Refining an antibody against ComFB

A helical phenylalanine of the competence protein ComFB, from Chromatiales, is the landmark of this site, wedged between the heavy and light chains of an antibody Fv. Every structure and binding effect described here comes from computation, and none from measurement.

The target, possibly one domain of the protein: MNFDEIHNYYEQLVINYLVETAIQEHQLTDSDLIVDVACIALNRLPARYIRHDVDMAFFLTSHERLQMQHRVIQEIKTAITQVKARHAEDDLV

The starting design: VH: EVQLQESGTELVKPGASVKISCKASGYTFTSHYMHWVKQRPEQGLEWIGYIDPEKNEGKYNEKFKVKATLTADQSSSTAYMQLNSLTSEDSAVYFCKRESSYRGRGEYWGQGTTLTVSS VL: DIELTQSPSSLSASLGGKVTITCKASQDIFINLGWYQHKPGKGPRLLIHYTRNLQPGIPSRFRGSGSGRDYSFSISNLEGGDIATYYCLQLFAGLTFGGGTKLEIK

The predicted pose of the binder on its target:
Amino acid sequence: MNFDEIHNYYEQLVINYLVETAIQEHQLTDSDLIVDVACIALNRLPARYIRHDVDMAFFLTSHERLQMQHRVIQEIKTAITQVKARHAEDDLV
Amino acid sequence: EVQLQESGTELVKPGASVKISCKASGYTFTSHYMHWVKQRPEQGLEWIGYIDPEKNEGKYNEKFKVKATLTADQSSSTAYMQLNSLTSEDSAVYFCKRESSYRGRGEYWGQGTTLTVSS
Amino acid sequence: DIELTQSPSSLSASLGGKVTITCKASQDIFINLGWYQHKPGKGPRLLIHYTRNLQPGIPSRFRGSGSGRDYSFSISNLEGGDIATYYCLQLFAGLTFGGGTKLEIK
Repeated sequence: MNFDEIHNYYEQLVINYLVETAIQEHQLTDSDLIVDVACIALNRLPARYIRHDVDMAFFLTSHERLQMQHRVIQEIKTAITQVKARHAEDDLV
Repeated sequence: EVQLQESGTELVKPGASVKISCKASGYTFTSHYMHWVKQRPEQGLEWIGYIDPEKNEGKYNEKFKVKATLTADQSSSTAYMQLNSLTSEDSAVYFCKRESSYRGRGEYWGQGTTLTVSS
Repeated sequence: DIELTQSPSSLSASLGGKVTITCKASQDIFINLGWYQHKPGKGPRLLIHYTRNLQPGIPSRFRGSGSGRDYSFSISNLEGGDIATYYCLQLFAGLTFGGGTKLEIK
């Protein structure tokens, strides 16, 4: 019996998109804050545990996959805003 | 160690059918999907479909839905692809591929089966 | 269906050099793109997953980048063992290979 294949599909979607956009679009360079953003975003997304990534490519229509991606992006943006607000009072520019 | 052994080279006539096999060893056959890929020298790689060996259910690229039938035999740990109504366009190398494990580990390919369709 | 346009279809380069291959999707695929190496007489080999993540054992002279519809793959410090055909693959919706790029090294 092997549980190594069970994973939340959203983890890869969040991590990959966040790494792509954190610095360039949101000027977020602190790796601890980026990891905090990922955690906050994942906790706002529904659980989607699967064994086979290819199932997502075929069980979802292109429209459903786009909606899923749009929600990931929105939760990342919301999480970034929340993380920046928590650190604003300590920012003595 | 994971191994995928495909059936040998096939020479067939137009209009016939052929069944290519992929015998898996070194892992639990039902734990991973088996994919099939077509390779032609000037057209590159095309994904045909995959088989869920536990349920014996295939999913197909729409281009191949009529051409190919994917099955699996759990007792022999063997995946099969049947190609029907063969034409010269079906002459290709056909690979079976075990899906990679989570995080991309363990993608394994068969050695390829060369199919030649000629009159 | 999502189409991938891979460019160039072939290229030739010198040992120790660098090459870049591009892959353009017909729609945004949100980094859901991998890169494969295929040598004659062997099965294809996955090099890069999710645009930039190297598979175990793949040297860092292989690199991937891109977003949206536009993706790139590069090989630095070319070696004779890099002679192959390279393919992009999208897995955002369905599975589609690019047309391939034959790399020759002088």

Antibody residues carry H: or L: and are numbered sequentially along each chain; unprefixed residues belong to the target. The landmark, Phe58, meets H:Trp47, H:Tyr50 and L:Leu95. The heavy chain also covers His52, Val54 and Asp55, while the light chain reaches the helices bearing Asn16 and Arg65. Each trial is compared with the working design, the best so far.

Trial 1 makes H:Tyr33→Phe and L:Tyr50→Phe, and predicted binding is much weaker. H:Tyr33 lies against His52, Val54 and Asp55 and hydrogen-bonds to Asp55, while L:Tyr50 rests on Gln12 and Asn16. Both rings lose a hydroxyl beside polar partners, a plausible cost, though the variant cannot be placed reliably enough to check.

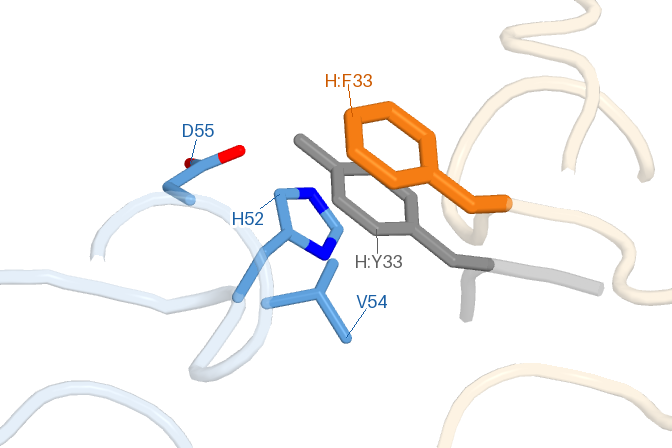
H:Tyr33→Phe beside His52, Val54 and Asp55, with the old side chain gray, the new one orange and target residues blue. The close-ups each come from a single predicted structure, whose polar contacts are dashed; the discussion ignores those that don't recur across predictions.

Trial 2, H:Glu99→Thr with L:Gly94→Trp, is predicted to be strongly deleterious. H:Glu99 packs against and hydrogen-bonds to His52, and L:Gly94 makes a backbone-to-backbone hydrogen bond with Ala57. The new binding mode is uncertain, but threonine may fall short of the histidine, and tryptophan may crowd the close backbone approach.

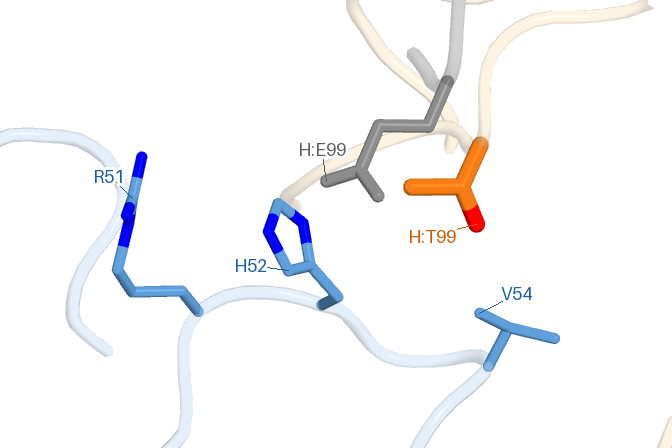
H:Glu99→Thr with Arg51, His52 and Val54.

In trial 3, H:Tyr102→His and L:Asn53→Val are predicted to be neutral. Histidine keeps the tyrosine's backbone hydrogen bond to Glu5 and its packing on His7, and adds packing on Glu5. L:Asn53 only grazes Gln12 and Asn16, and valine grazes just Gln12. Nearby, L:Asn32 gains a hydrogen bond to Tyr9. The tolerance probably reflects a backbone bond that either ring allows. The working design stays as it is.

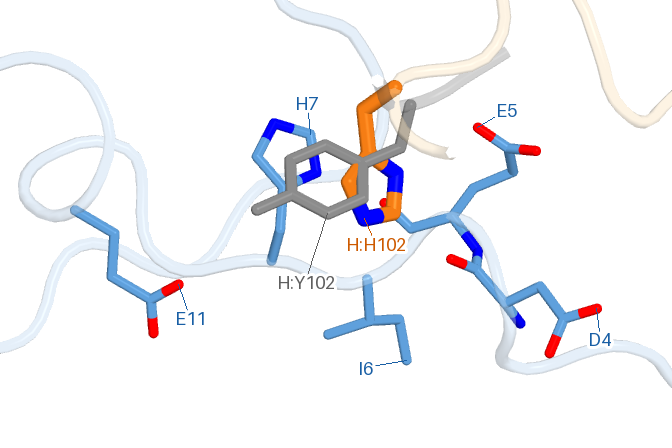
H:Tyr102→His with Asp4, Glu5, Ile6, His7 and Glu11.

Trial 4 pairs H:Tyr50→Arg with L:Leu91→Phe, and predicted binding weakens. H:Tyr50 covers Val54 and Phe58, a nonpolar patch that should suit a ring better than a charge, whereas L:Leu91 only brushes Ala57. No dependable model of the complex emerges to tell the edits apart.

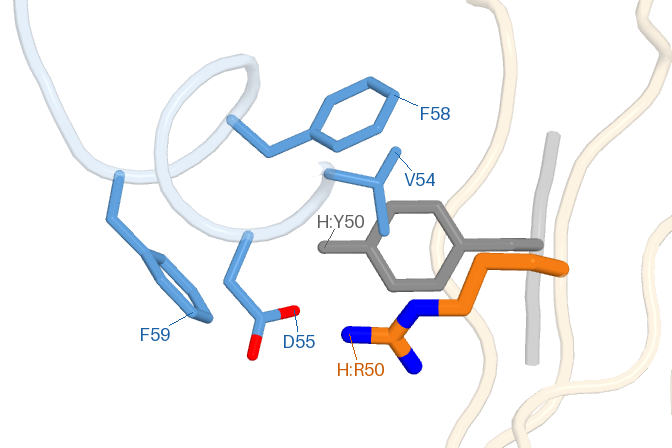
H:Tyr50→Arg with Val54, Asp55, Phe58 and Phe59.

With H:Glu99→Ser and L:Gly94→Leu in trial 5, predicted binding falls sharply. The arrangement is again unresolved. As in trial 2, a short side chain replaces the partner of His52 while bulk arrives beside Ala57, so either could be responsible.

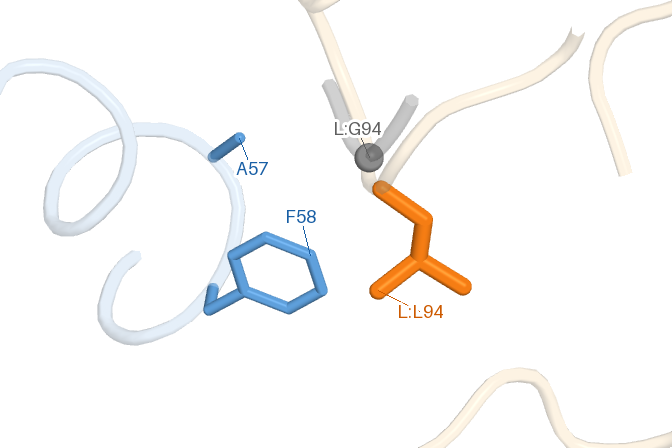
L:Gly94→Leu with Ala57 and Phe58.

Trial 6 brings H:His32→Tyr and L:Leu91→Tyr, which are predicted to be beneficial. H:His32 only skims Glu5 and His52, but the longer tyrosine packs on Glu5 and hydrogen-bonds to it. H:Tyr102 also settles against Glu5, while H:Ser101 gives up its bond there. L:Tyr91 is as marginal to Ala57 as the leucine. The visible change is thus around Glu5, though neither edit is tested alone. Both enter the working design.

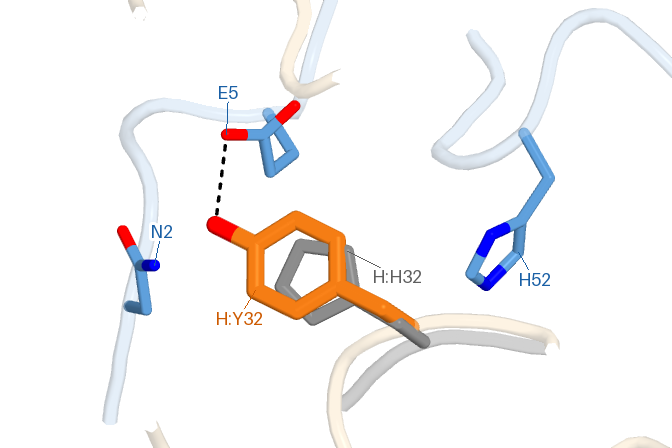
H:His32→Tyr with Asn2, Glu5 and His52.

For trial 7, H:Glu99→Ser with H:Tyr102→Trp, predicted binding is far weaker. The variant has no trustworthy placement. Tryptophan may be too large beside Glu5 and His7, but shortening H:Glu99 now accompanies a large loss even with L:Gly94 intact, which suggests that its bond to His52 matters.

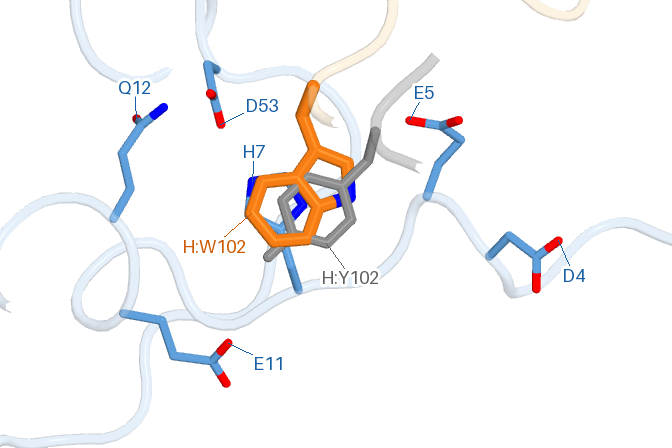
H:Tyr102→Trp with Asp4, Glu5, His7, Glu11, Gln12 and Asp53.

Trial 8 combines H:Tyr33→Phe with L:Phe92→Leu and is predicted to be strongly deleterious. H:Phe33 keeps the packing on His52, Val54 and Asp55 but cannot hydrogen-bond to Asp55. L:Leu92 preserves both the backbone bond and the packing at Arg65. Elsewhere, H:Tyr102 slips off Glu5 and L:Leu95 off Phe58. Read alongside trial 1, the missing hydroxyl is the likeliest cause.

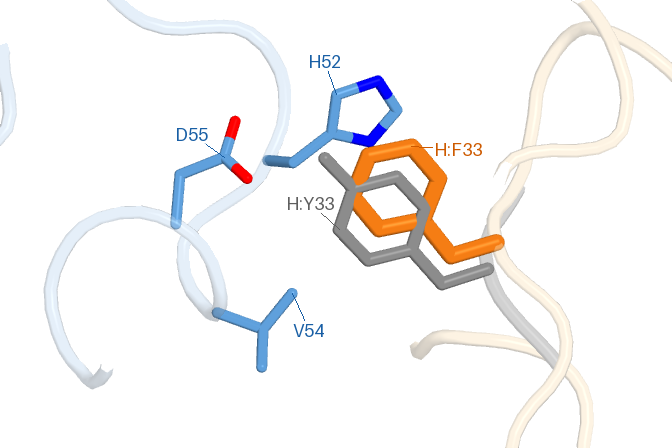
H:Tyr33→Phe with His52, Val54 and Asp55.

In trial 9, L:Asn53→Thr, L:Gly94→Leu and L:Leu95→Ile give weaker predicted binding. L:Asn53 hydrogen-bonds to Asn16 in the working design, and threonine finds no lasting partner. L:Leu94 packs on Ala57 and Phe58 but forfeits the backbone bond, and L:Ile95 leaves Phe58. H:Tyr32 gains a bond to Asn2 as H:Tyr102 loses its packing on Glu5. The new contacts apparently do not repay the old.

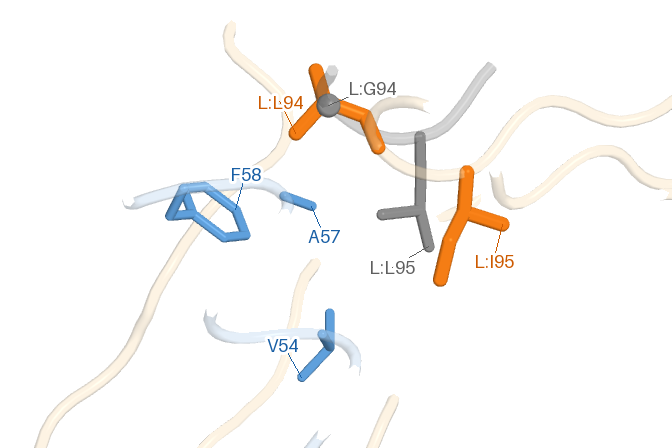
L:Gly94→Leu and L:Leu95→Ile with Val54, Ala57 and Phe58.

Trial 10 makes H:Tyr50→Arg, L:Asn32→Asp and L:Phe92→Met, together predicted to be deleterious. The light chain looks well served: L:Asp32 turns a glancing contact with Tyr9 into a hydrogen bond and forms a salt bridge with Arg65, L:Met92 keeps its hold on Arg65, and L:Phe30 and L:Ile31 add packing. But H:Arg50 abandons Val54 and Phe58, merely brushing Asp55, while the H:Glu54 salt bridge to Arg51 and the H:Tyr102 packing on Glu5 disappear. As in trial 4, uncovering the nonpolar patch may be the cost.

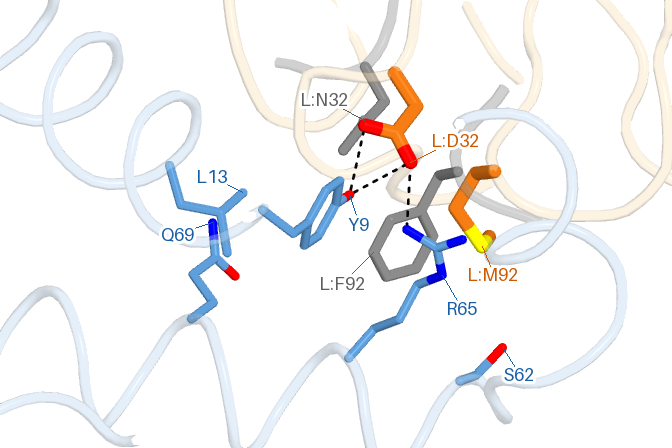
L:Phe92→Met and L:Asn32→Asp with Tyr9, Leu13, Ser62, Arg65 and Gln69.

Predicted binding drops steeply in trial 11, with H:Tyr33→Glu and H:Arg103→Lys. H:Arg103 packs on Asp4 and hydrogen-bonds to its backbone, which lysine might do less well. Glutamate removes the ring and puts a negative charge near Asp55, probably the greater problem, although the model is too uncertain to show it.

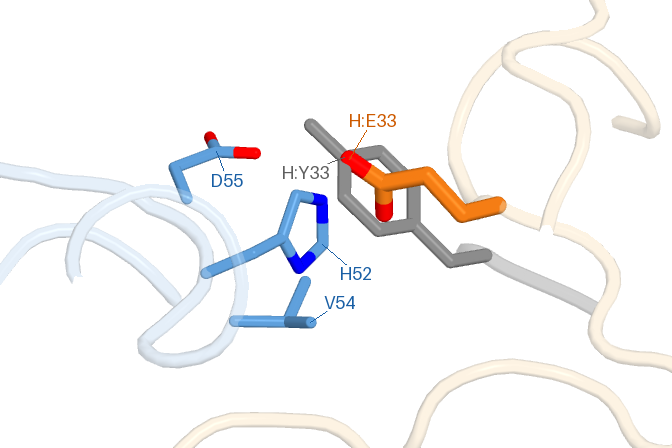
H:Tyr33→Glu with His52, Val54 and Asp55.

Trial 12 introduces H:Tyr32→Lys, H:Arg103→His and L:Arg52→Lys, with predicted binding about unchanged. H:Lys32 replaces the tyrosine's hydrogen bond and packing with a salt bridge to Glu5, from which H:Tyr102 withdraws its packing. H:His103 lets go of Asp4. L:Lys52 only skims Val19 and Glu20, where arginine had packing and a salt bridge. Either these contacts are dispensable or the new bridge offsets them. None of the edits is kept.

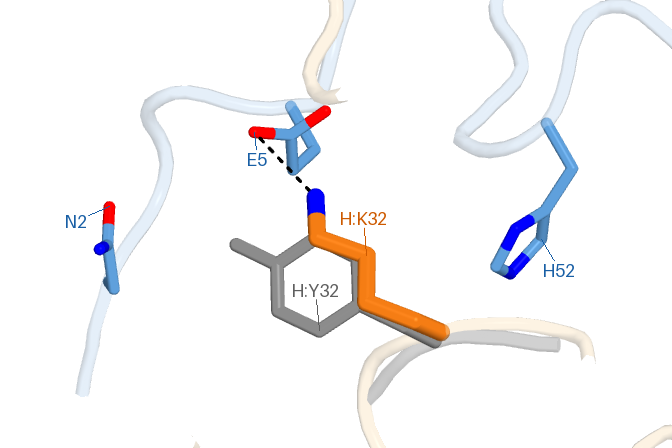
H:Tyr32→Lys with Asn2, Glu5 and His52.

Trial 13, L:Asn32→His with L:Ala93→Glu, is predicted to be strongly beneficial. L:His32 hydrogen-bonds to Tyr9, which the asparagine hardly reaches. L:Ala93 simply rests on Arg65; glutamate keeps that packing, adds a salt bridge and hydrogen-bonds to Ser62. H:Tyr102 again loses its packing on Glu5, so that contact seems expendable. The gain plausibly comes from supplying polar partners without disturbing the Phe58 patch. Both edits join the working design.

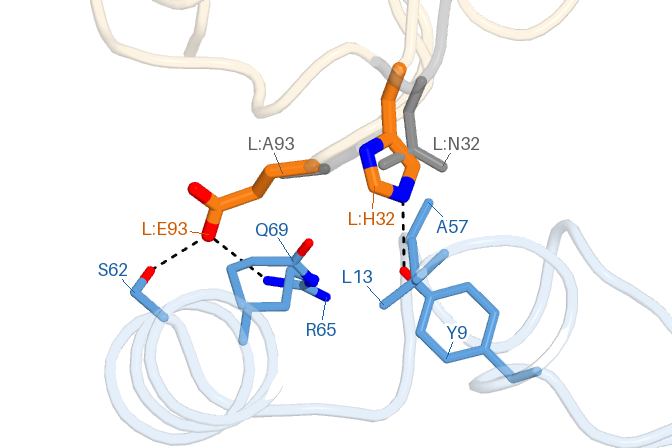
L:Ala93→Glu and L:Asn32→His with Tyr9, Leu13, Ala57, Ser62, Arg65 and Gln69.

In trial 14, L:Glu93→Ala and L:Leu95→Phe leave predicted binding much weaker. Alanine still touches Arg65 but loses the salt bridge and the Ser62 bond. L:Phe95 keeps Phe58 and reaches Val54, while L:Phe30 parts from Tyr17 and L:Tyr50 from Asn16. This supports a role for the glutamate, though the larger ring could also be shifting the light chain.

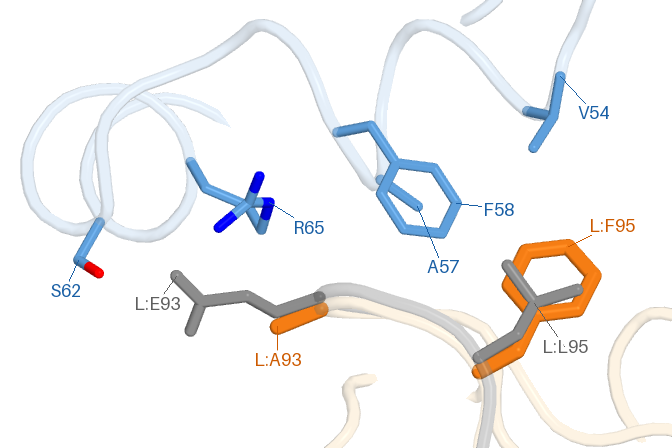
L:Glu93→Ala and L:Leu95→Phe with Val54, Ala57, Phe58, Ser62 and Arg65.

Trial 15 makes H:Ser31→Asp, L:Ile31→Val and L:Gln55→Leu, and predicted binding is stronger. H:Ser31 grazes His52, and aspartate only extends that light touch to Asn2 and Arg51. L:55 has no persistent target contact with either side chain. L:Val31 keeps Tyr17 but releases Asn16, which L:Arg52 now packs against and hydrogen-bonds to. L:Thr51 meets Glu20, and L:Phe30 leaves Tyr17. The smaller valine may let the neighbouring loop settle closer, but the contacts do not single out one edit. All three are kept.

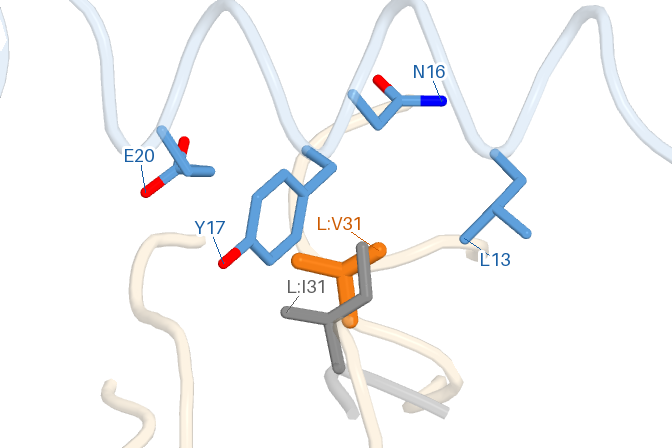
L:Ile31→Val with Leu13, Asn16, Tyr17 and Glu20.

The best design overall carries the edits of trials 6, 13 and 15. Its modelled interface is confident, and its predicted binding is far stronger than at the start.

Its sequence: VH: EVQLQESGTELVKPGASVKISCKASGYTFTDYYMHWVKQRPEQGLEWIGYIDPEKNEGKYNEKFKVKATLTADQSSSTAYMQLNSLTSEDSAVYFCKRESSYRGRGEYWGQGTTLTVSS VL: DIELTQSPSSLSASLGGKVTITCKASQDIFVHLGWYQHKPGKGPRLLIHYTRNLLPGIPSRFRGSGSGRDYSFSISNLEGGDIATYYCLQYFEGLTFGGGTKLEIK

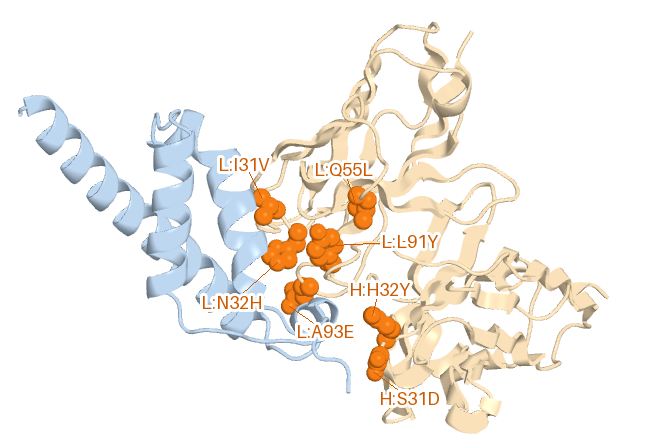
The whole final complex, with the target pale blue, the binder pale orange and side chains that differ from the start as orange spheres.

The predictions favor a preserved core: tyrosine at H:33 for Asp55, glutamate at H:99 for His52, tyrosine at H:50 and leucine at L:95 over Val54 and Phe58, and glycine at L:94 against the Ala57 backbone. Around it, they favor matched polar partners, with glutamate at L:93 for Arg65 and Ser62, histidine at L:32 for Tyr9, and tyrosine or perhaps lysine at H:32 for Glu5. Valine at L:31 and arginine at L:52 suit the helix bearing Asn16 and Glu20. Since the edits came in groups, these assignments remain inferences. On that evidence, avoid losing the H:33 hydroxyl, shortening H:99, placing arginine at H:50 or adding bulk at L:94.